# Single Replacements in a Nanobody Against an Arthropod CHCHD7 Domain

The target is coiled-coil-helix-coiled-coil-helix domain-containing protein 7 (CHCHD7) from Arthropoda.

Target sequence: MSVTRESLRNSKELENNPCLKEQKLSFKCLDHNAYDAEKCEVFFQNYKNCKDFWSKVQKDRRRAGKTPLLPPLSERDAIKAEYMKTKPNQ

Starting nanobody, with residues in both chains numbered sequentially as shown: QVQLQESGGGLVQAGGSLRLSCAASGSNSPFNYAGWYRQAPGKQREFVAISVGDATRYAGSVKGRFTISRDNAKNTVYLQMNSLEPEDTAVYYCNVQIAGRLYWGQGTQVTVSA

Modelled complex:
């Protein structure tokens, strides 16, 4: 299956925004619900949880002297798996 | 316990500017969601500008004229309104999500005279 224009655009944005999916889901909920935010509370919280996770990762990498602070796309799945072993209250 | 304080409304001539503020107290948590909505007499409330994290979206009628911004350290969301038109006359409400709960401001009147 060939890569679509939307898929390529999403990959570029994802490099800079590890929570792109969660953000898009929040706006999709708003679009489908006439911008009634009360119907979308769980999506906003999910986006915040995602941002908090990557903020924690970046703080830990700064403490460890690692660069770049935001991990490249290729490392993110492994990093998520490692953090789930040690930070289960997410 | 969370309280929202809206300010910055008033009367302005067409072409003018106003800046609305909505400050939250009673919580240390930043906004997950922040938005401005408005309701003109006889009309339903409509969204004006919203922010989900750092991403924003605007109603088509205000795009390019209004800007939503926030200061998370002060738990405050702003609406900068430029090039105001009489059709912008409405009660403006902030709506914010803090720690998983949504809150509405009391509303502030904006009146744009010809």
């Amino acid at each position: 299956m060939s890569v679509t224009r939307e898929s390529l655009r999403n990959s570029k944005e994802l490099e800079n925004n590890p929570c792109l999916k969660e953000q898009k889901l929040s706006f999709k909920c708003l679009d489908h619900n006439a911008y009634d935010a009360e119907k979308c509370e769980v999506f906003f919280q999910n986006y915040k949880n995602c941002k908090d996770f990557w903020s924690k990762v970046q703080k830990d990498r700064r403490r460890a002297g690692k660069t770049p602070l935001l991990p490249p796309l290729s490392e993110r799945d492994a990093i998520k798996a490692e953090y789930m072993k040690t930070k289960p209250n997410q | 316990q969370v309280q929202l304080q809206e300010s910055g409304g008033g009367l302005v001539q067409a072409g003018g500017s106003l800046r609305l503020s909505c400050a939250a107290s009673g919580s240390n948590s930043p906004f997950n969601y922040a938005g401005w909505y408005r309701q003109a007499p006889g009309k339903q409330r409509e969204f004006v500008a919203i922010s989900v994290g750092d991403a924003t979206r605007y109603a088509g009628s205000v795009k390019g004229r209004f800007t939503i911004s926030r200061d998370n350290a002060k738990n405050t969301v702003y609406l900068q309104m430029n090039s105001l038109e009489p059709e912008d006359t409405a009660v403006y409400y902030c709506n914010v999500q803090i720690a998983g709960r949504l809150y509405w401001g009391q509303g502030t009147q904006v009146t744009v005279s010809a």

The structures and binding effects described here are all computed from models, not measured, so each effect is a prediction.

## Asn32Arg

All told, the Asn32Arg candidate is predicted to bind the target about as strongly as the baseline, which stays unchanged. Position 32 lies in CDR1, where the binder's Asn32 rests against the target's Lys48. The arginine reaches further: it forms a salt bridge with target Glu41, hydrogen-bonds to Gln45 and also contacts Phe44 and Lys48. Elsewhere, binder residues Ile50, Gln97 and Leu102 each lose a packing contact, with Phe27, Phe44 and Ala37 respectively, while Gln97 gains a hydrogen bond to Glu41. The new charge pairing may be offset by these losses and by the cost of stripping water from arginine.

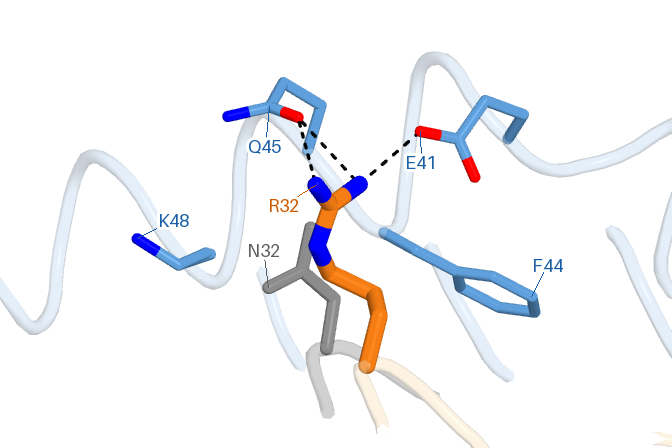
Close-up of Asn32Arg, with the old side chain in gray, the new one in orange and target residues Glu41, Phe44, Gln45 and Lys48 in blue. Each close-up shows one of several predicted models, with close polar atoms joined by dashes; the text goes by what most predictions agree on, which may be fewer bonds.

## Gly100Tyr

In this binder, Gly100Tyr is not expected to alter binding appreciably, and the baseline is kept. Gly100 sits in CDR3 and, lacking a side chain, makes only slight contact with target residues Glu41 and Gln45. Tyrosine packs against Gln45 and hydrogen-bonds to it. One plausible reading is that a single polar partner offers too little to repay the ordering of a large side chain.

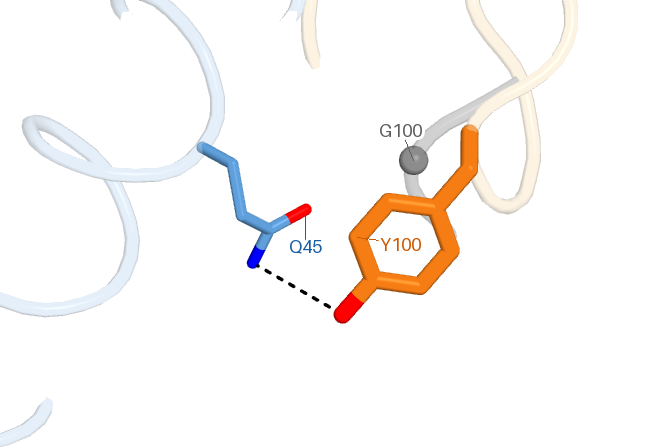
Close-up of Gly100Tyr, with target residue Gln45.

## Ile50Met

The binder is altered by Ile50Met, and its predicted grip on the target is loosened, so the isoleucine stays. This CDR2 residue packs on the target's Phe27 and Tyr35. Methionine keeps both neighbors and adds Leu30, so the contact list alone does not explain the weaker result. Methionine's more flexible side chain may cost more to hold in place.

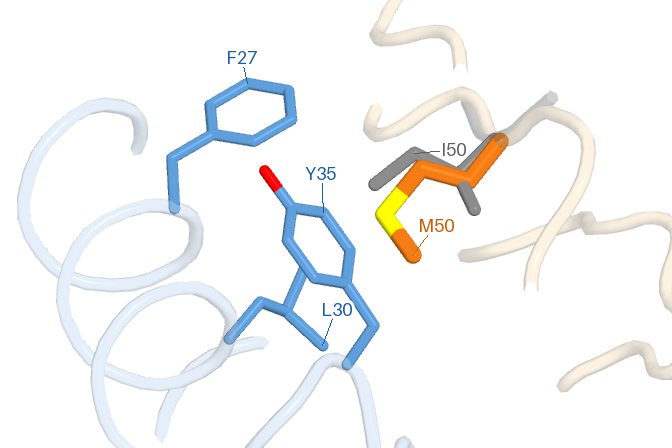
Close-up of Ile50Met, with target residues Phe27, Leu30 and Tyr35.

## Val52Trp

The Val52Trp candidate is modeled as engaging the target less strongly than the baseline does, and it is not carried forward. Val52, in CDR2, packs among target residues Phe27, Phe44 and Tyr47. Tryptophan retains these contacts, adds Ser26 and Leu30, and hydrogen-bonds to Ser26. Around it, however, binder residue Ile50 gives up Phe27 and Tyr35 for Ala37 and Phe44, and Asn32 leaves Lys48. Gln97 gains a hydrogen bond to Glu41. The larger side chain probably fits only by disturbing its neighbors.

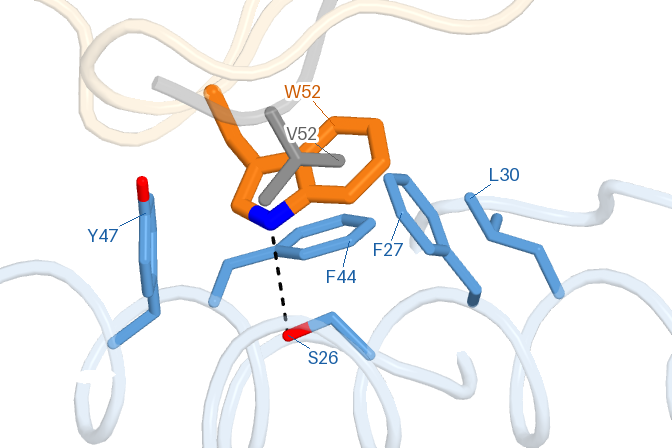
Close-up of Val52Trp, with target residues Ser26, Phe27, Leu30, Phe44 and Tyr47.

## Gly100Asn

All told, the Gly100Asn candidate is predicted to bind the target no differently, leaving the baseline as it was. The CDR3 glycine has only marginal contact with target residues Glu41 and Gln45, and asparagine does no more. Its polar side chain suits this polar surroundings, but it appears to be too short to form a firm interaction.

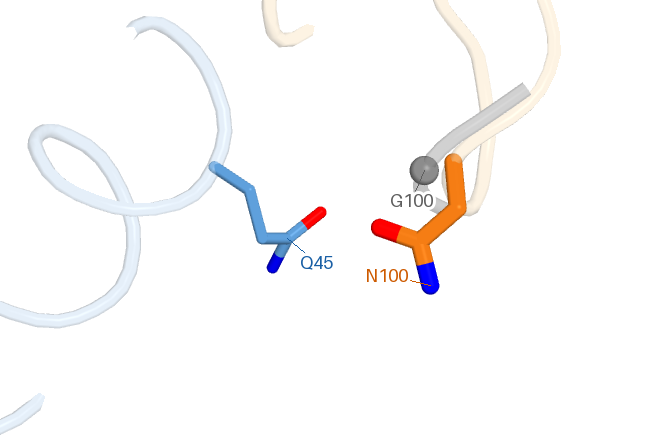
Close-up of Gly100Asn, with target residue Gln45.

## Thr56Trp

In this binder, Thr56Trp leaves the predicted binding essentially where it was, and threonine is retained. Thr56 is a CDR2 residue at the margin of the interface, with only a faint contact to the target's Phe27. Tryptophan could in principle stack on that aromatic ring, yet the modeled contact remains just as slight. The added bulk probably points largely away from the target.

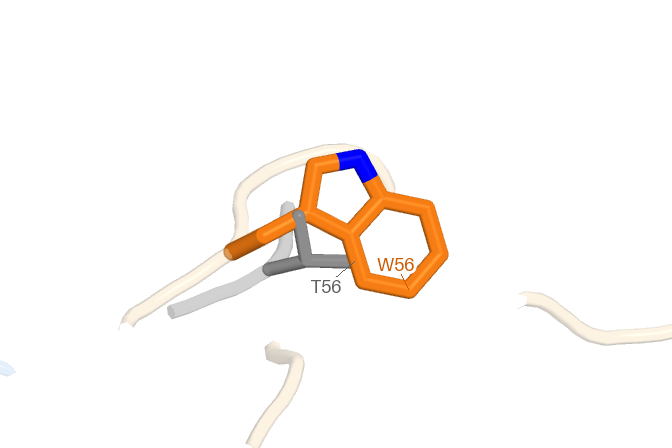
Close-up of Thr56Trp, with no target residue close enough to be drawn.

## Ala55Leu

The binder is altered by Ala55Leu, with its predicted grip on the target kept about as it was; the baseline does not change. In CDR2, Ala55 packs on target residues Gln23 and Phe27, and leucine packs on the same two. The larger nonpolar side chain is tolerated, but it reaches no new partner, which may be why it brings no gain.

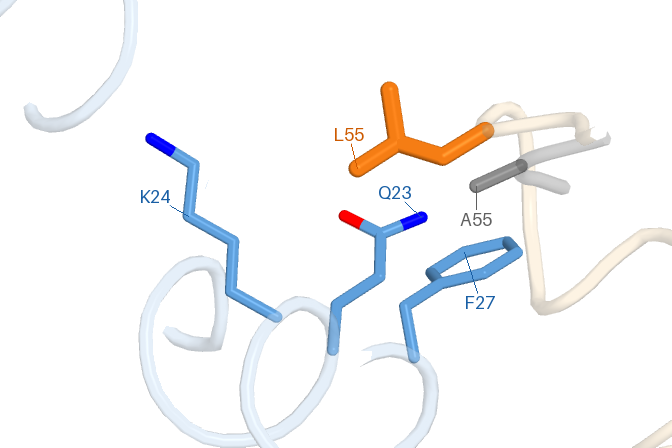
Close-up of Ala55Leu, with target residues Gln23, Lys24 and Phe27.

## Val52Lys

The Val52Lys candidate is predicted to engage the target far less strongly than the baseline, so valine remains. Val52 occupies a largely nonpolar part of the interface, against target residues Phe27, Phe44 and Tyr47. With lysine, the modeling gives no reliable placement of the binder, so there are no new contacts to interpret. A likely cause is the cost of burying a positive charge among aromatic side chains without an acidic partner.

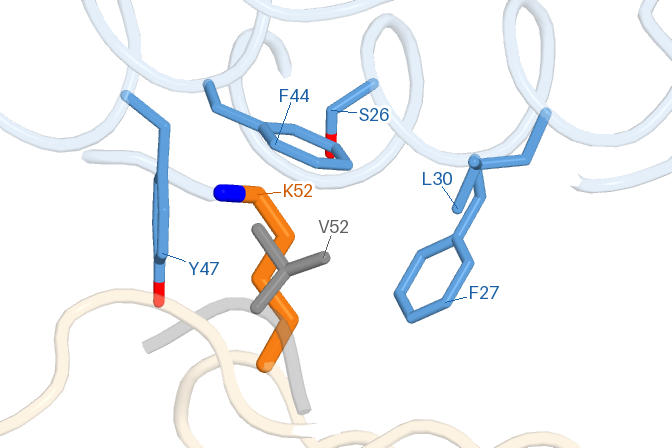
Close-up of Val52Lys, with target residues Ser26, Phe27, Leu30, Phe44 and Tyr47.

## Ile50Leu

All told, the Ile50Leu candidate is predicted to bind the target about as well as the baseline, and isoleucine is kept. Like isoleucine, leucine packs on the target's Phe27 and Tyr35 from CDR2, and it also touches Leu30. The two side chains are equally nonpolar and similar in size, which probably makes them interchangeable here. The added Leu30 contact brings no visible advantage, just as with methionine.

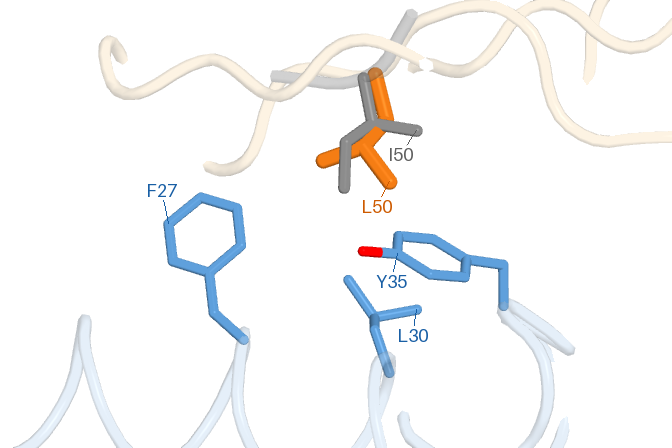
Close-up of Ile50Leu, with target residues Phe27, Leu30 and Tyr35.

## Arg57Gln

In this binder, Arg57Gln makes little predicted difference to binding, and arginine stays in the baseline. Arg57, in CDR2, packs on the target's Phe27 and Tyr35, hydrogen-bonds to Tyr35 and forms a salt bridge with Asp31. Glutamine keeps the Phe27 contact and the hydrogen bond, but its neutral side chain cannot form the salt bridge. Binder residue Val52 also loses Phe44. The salt bridge therefore seems to add little net strength, perhaps because arginine must shed water to form it.

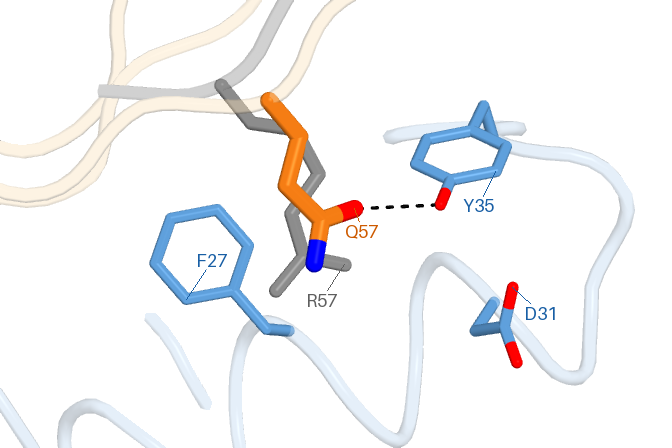
Close-up of Arg57Gln, with target residues Phe27, Asp31 and Tyr35.

## Ile50Tyr

The binder is altered by Ile50Tyr, and its modeled grip on the target is loosened; the baseline again keeps isoleucine. Tyrosine at this CDR2 position packs on the target's Phe27, Leu30 and Tyr35. Its neighbors in the binder fare less well: Val52 loses Phe44, Ala55 loses Gln23, and Arg57 loses its hydrogen bond to Tyr35. The bulkier ring probably crowds this part of CDR2.

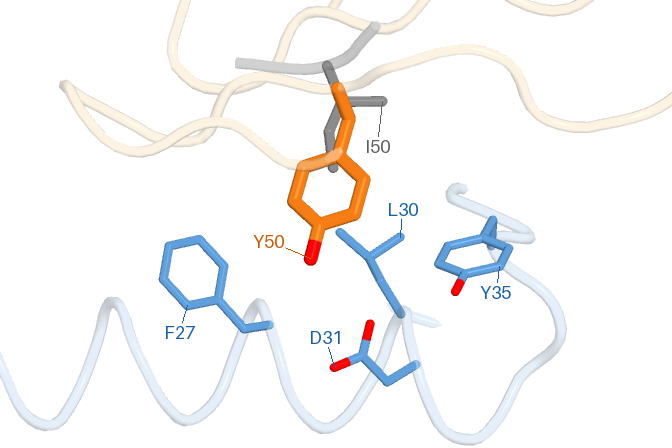
Close-up of Ile50Tyr, with target residues Phe27, Leu30, Asp31 and Tyr35.

## Tyr33His

The Tyr33His candidate is predicted to engage the target about as strongly as the baseline, which is left in place. Tyr33, in CDR1, packs on target residues Leu30, Ala37 and Phe44. The smaller histidine keeps only Phe44, and three other binder contacts disappear: Ile50 with Phe27, and both Val52 and Gln97 with Phe44. With so much contact lost, a weaker result might be expected, and the contacts do not explain why none is predicted.

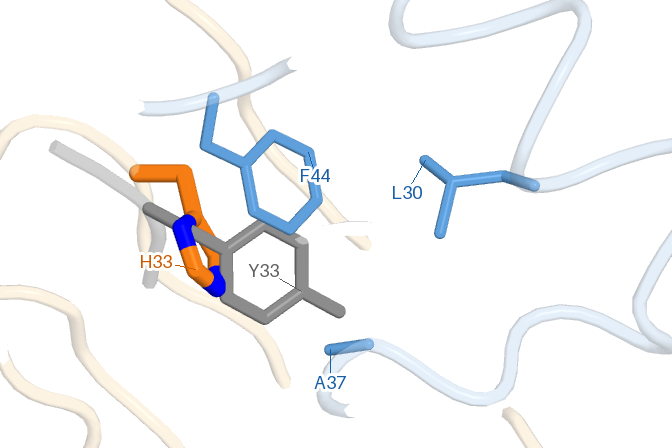
Close-up of Tyr33His, with target residues Leu30, Ala37 and Phe44.

## Asp54Thr

All told, the Asp54Thr candidate is expected to bind the target with nearly unchanged strength, and aspartate is retained. Asp54 lies in CDR2, in slight contact with the target's Tyr47 and Lys51. Threonine removes the negative charge and lies lightly against Gln23 and Tyr47 instead, while binder residue Val52 loses Phe44. As neither side chain is firmly engaged, the exchange probably has little to act on.

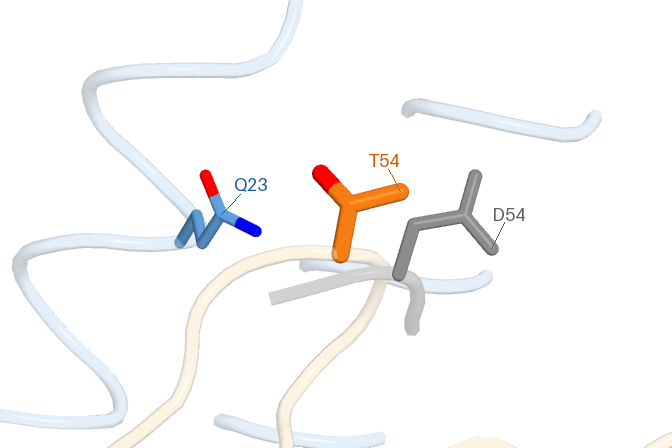
Close-up of Asp54Thr, with target residue Gln23.

## Leu102Arg

In this binder, Leu102Arg is predicted to boost binding, and the arginine becomes part of the baseline. Leu102, in CDR3, packs on the target's Ala37, Glu38 and Glu41, which places a nonpolar side chain beside two acids. Arginine leaves Ala37 but forms salt bridges with both glutamates. Binder residue Tyr33 also gains packing and a hydrogen bond to Glu41, and Gln97 moves from Phe44 to Glu41, while Ile50 loses Phe27. Matching the paired negative charges is the likeliest source of the gain.

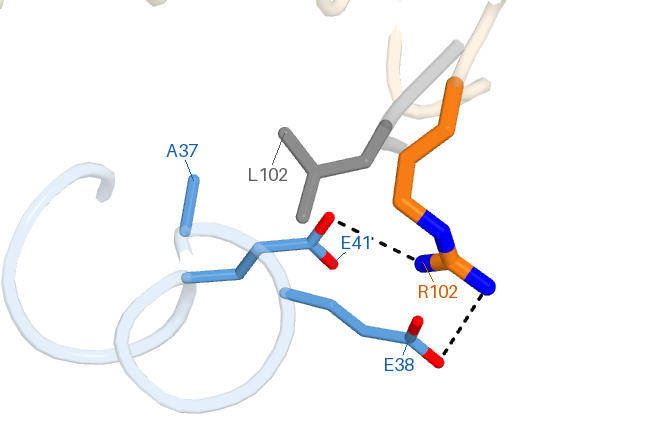
Close-up of Leu102Arg, with target residues Ala37, Glu38 and Glu41.

## Pro30Arg

The binder is altered by Pro30Arg, but its predicted grip on the target stays much the same, so the baseline, now carrying Arg102, is unchanged. Pro30 is a CDR1 residue with no steady contact to the target, and arginine finds none either. A positive charge without a nearby partner has little means of helping.

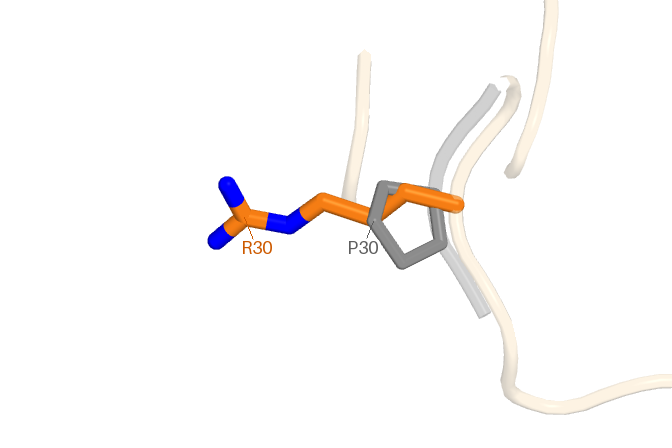
Close-up of Pro30Arg, with no target residue close enough to be drawn.

## Arg57Lys

The Arg57Lys candidate is predicted to engage the target about as strongly as the baseline does, and Arg57 is kept. In the current baseline model, this CDR2 arginine packs on the target's Phe27 and Tyr35. Lysine does the same and forms a salt bridge with Asp31. Since both side chains are long and positively charged, they probably serve equally well here.

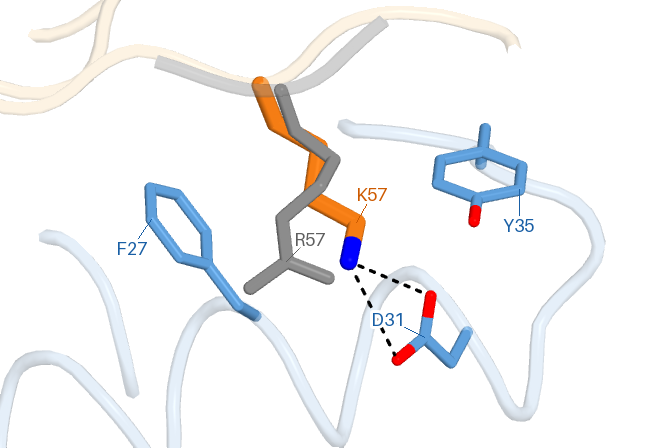
Close-up of Arg57Lys, with target residues Phe27, Asp31 and Tyr35.

## Asn32Leu

All told, the Asn32Leu candidate is predicted to bind the target more strongly, and leucine joins Arg102 in the baseline. Where the CDR1 asparagine packs only on the target's Lys48, leucine packs on Phe44, Gln45 and Lys48. Gln97 loses its contact with Glu41. A nonpolar side chain probably suits the Phe44 surface and gives up less water than arginine, which touches the same three residues but was tried before Arg102 was present.

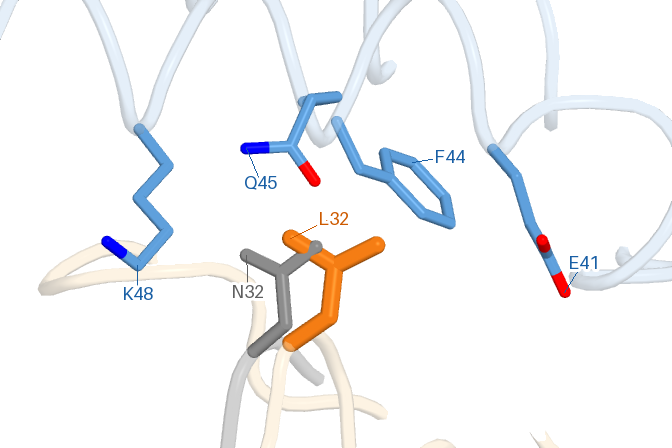
Close-up of Asn32Leu, with target residues Glu41, Phe44, Gln45 and Lys48.

## The Overall Best Design

The best design carries Asn32Leu and Leu102Arg, and is predicted to bind far more strongly than the starting nanobody. Its modeled interface is held with moderate confidence.

Final nanobody: QVQLQESGGGLVQAGGSLRLSCAASGSNSPFLYAGWYRQAPGKQREFVAISVGDATRYAGSVKGRFTISRDNAKNTVYLQMNSLEPEDTAVYYCNVQIAGRRYWGQGTQVTVSA

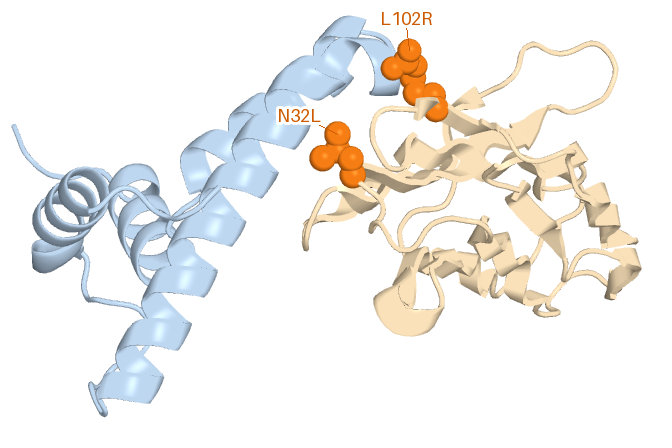
The whole final complex, with the target in pale blue, the binder in pale orange and the side chains that differ from the start as orange spheres.

## What This Target Wants from a Binder

The predictions favor a nonpolar center with matched charge at its edge. At the center, binder position 52 faces the target's Phe27, Phe44 and Tyr47 and favors a compact nonpolar side chain: valine outperforms both tryptophan and, by a wide margin, lysine. Position 50 accepts isoleucine or leucine, whereas methionine and tyrosine are predicted to weaken binding even though they keep the main contacts.

At the edge, position 102 favors arginine, which can pair with target residues Glu38 and Glu41. Position 32 favors leucine beside Phe44, although arginine and leucine were tested there in different baselines. Charge pairing is not a reliable gain in itself: Asn32Arg adds a salt bridge without a predicted benefit, and Arg57Gln removes one without a clear loss.

Other positions are more permissive. Position 57 tolerates arginine, lysine or glutamine, position 55 alanine or leucine, and position 33 tyrosine or histidine. The replacements tried at positions 30, 54, 56 and 100 change little. The main things to avoid are a buried charge without a partner at position 52 and excess bulk at positions 50 and 52. New contacts are a poor guide on their own, since several candidates gain them without any predicted improvement.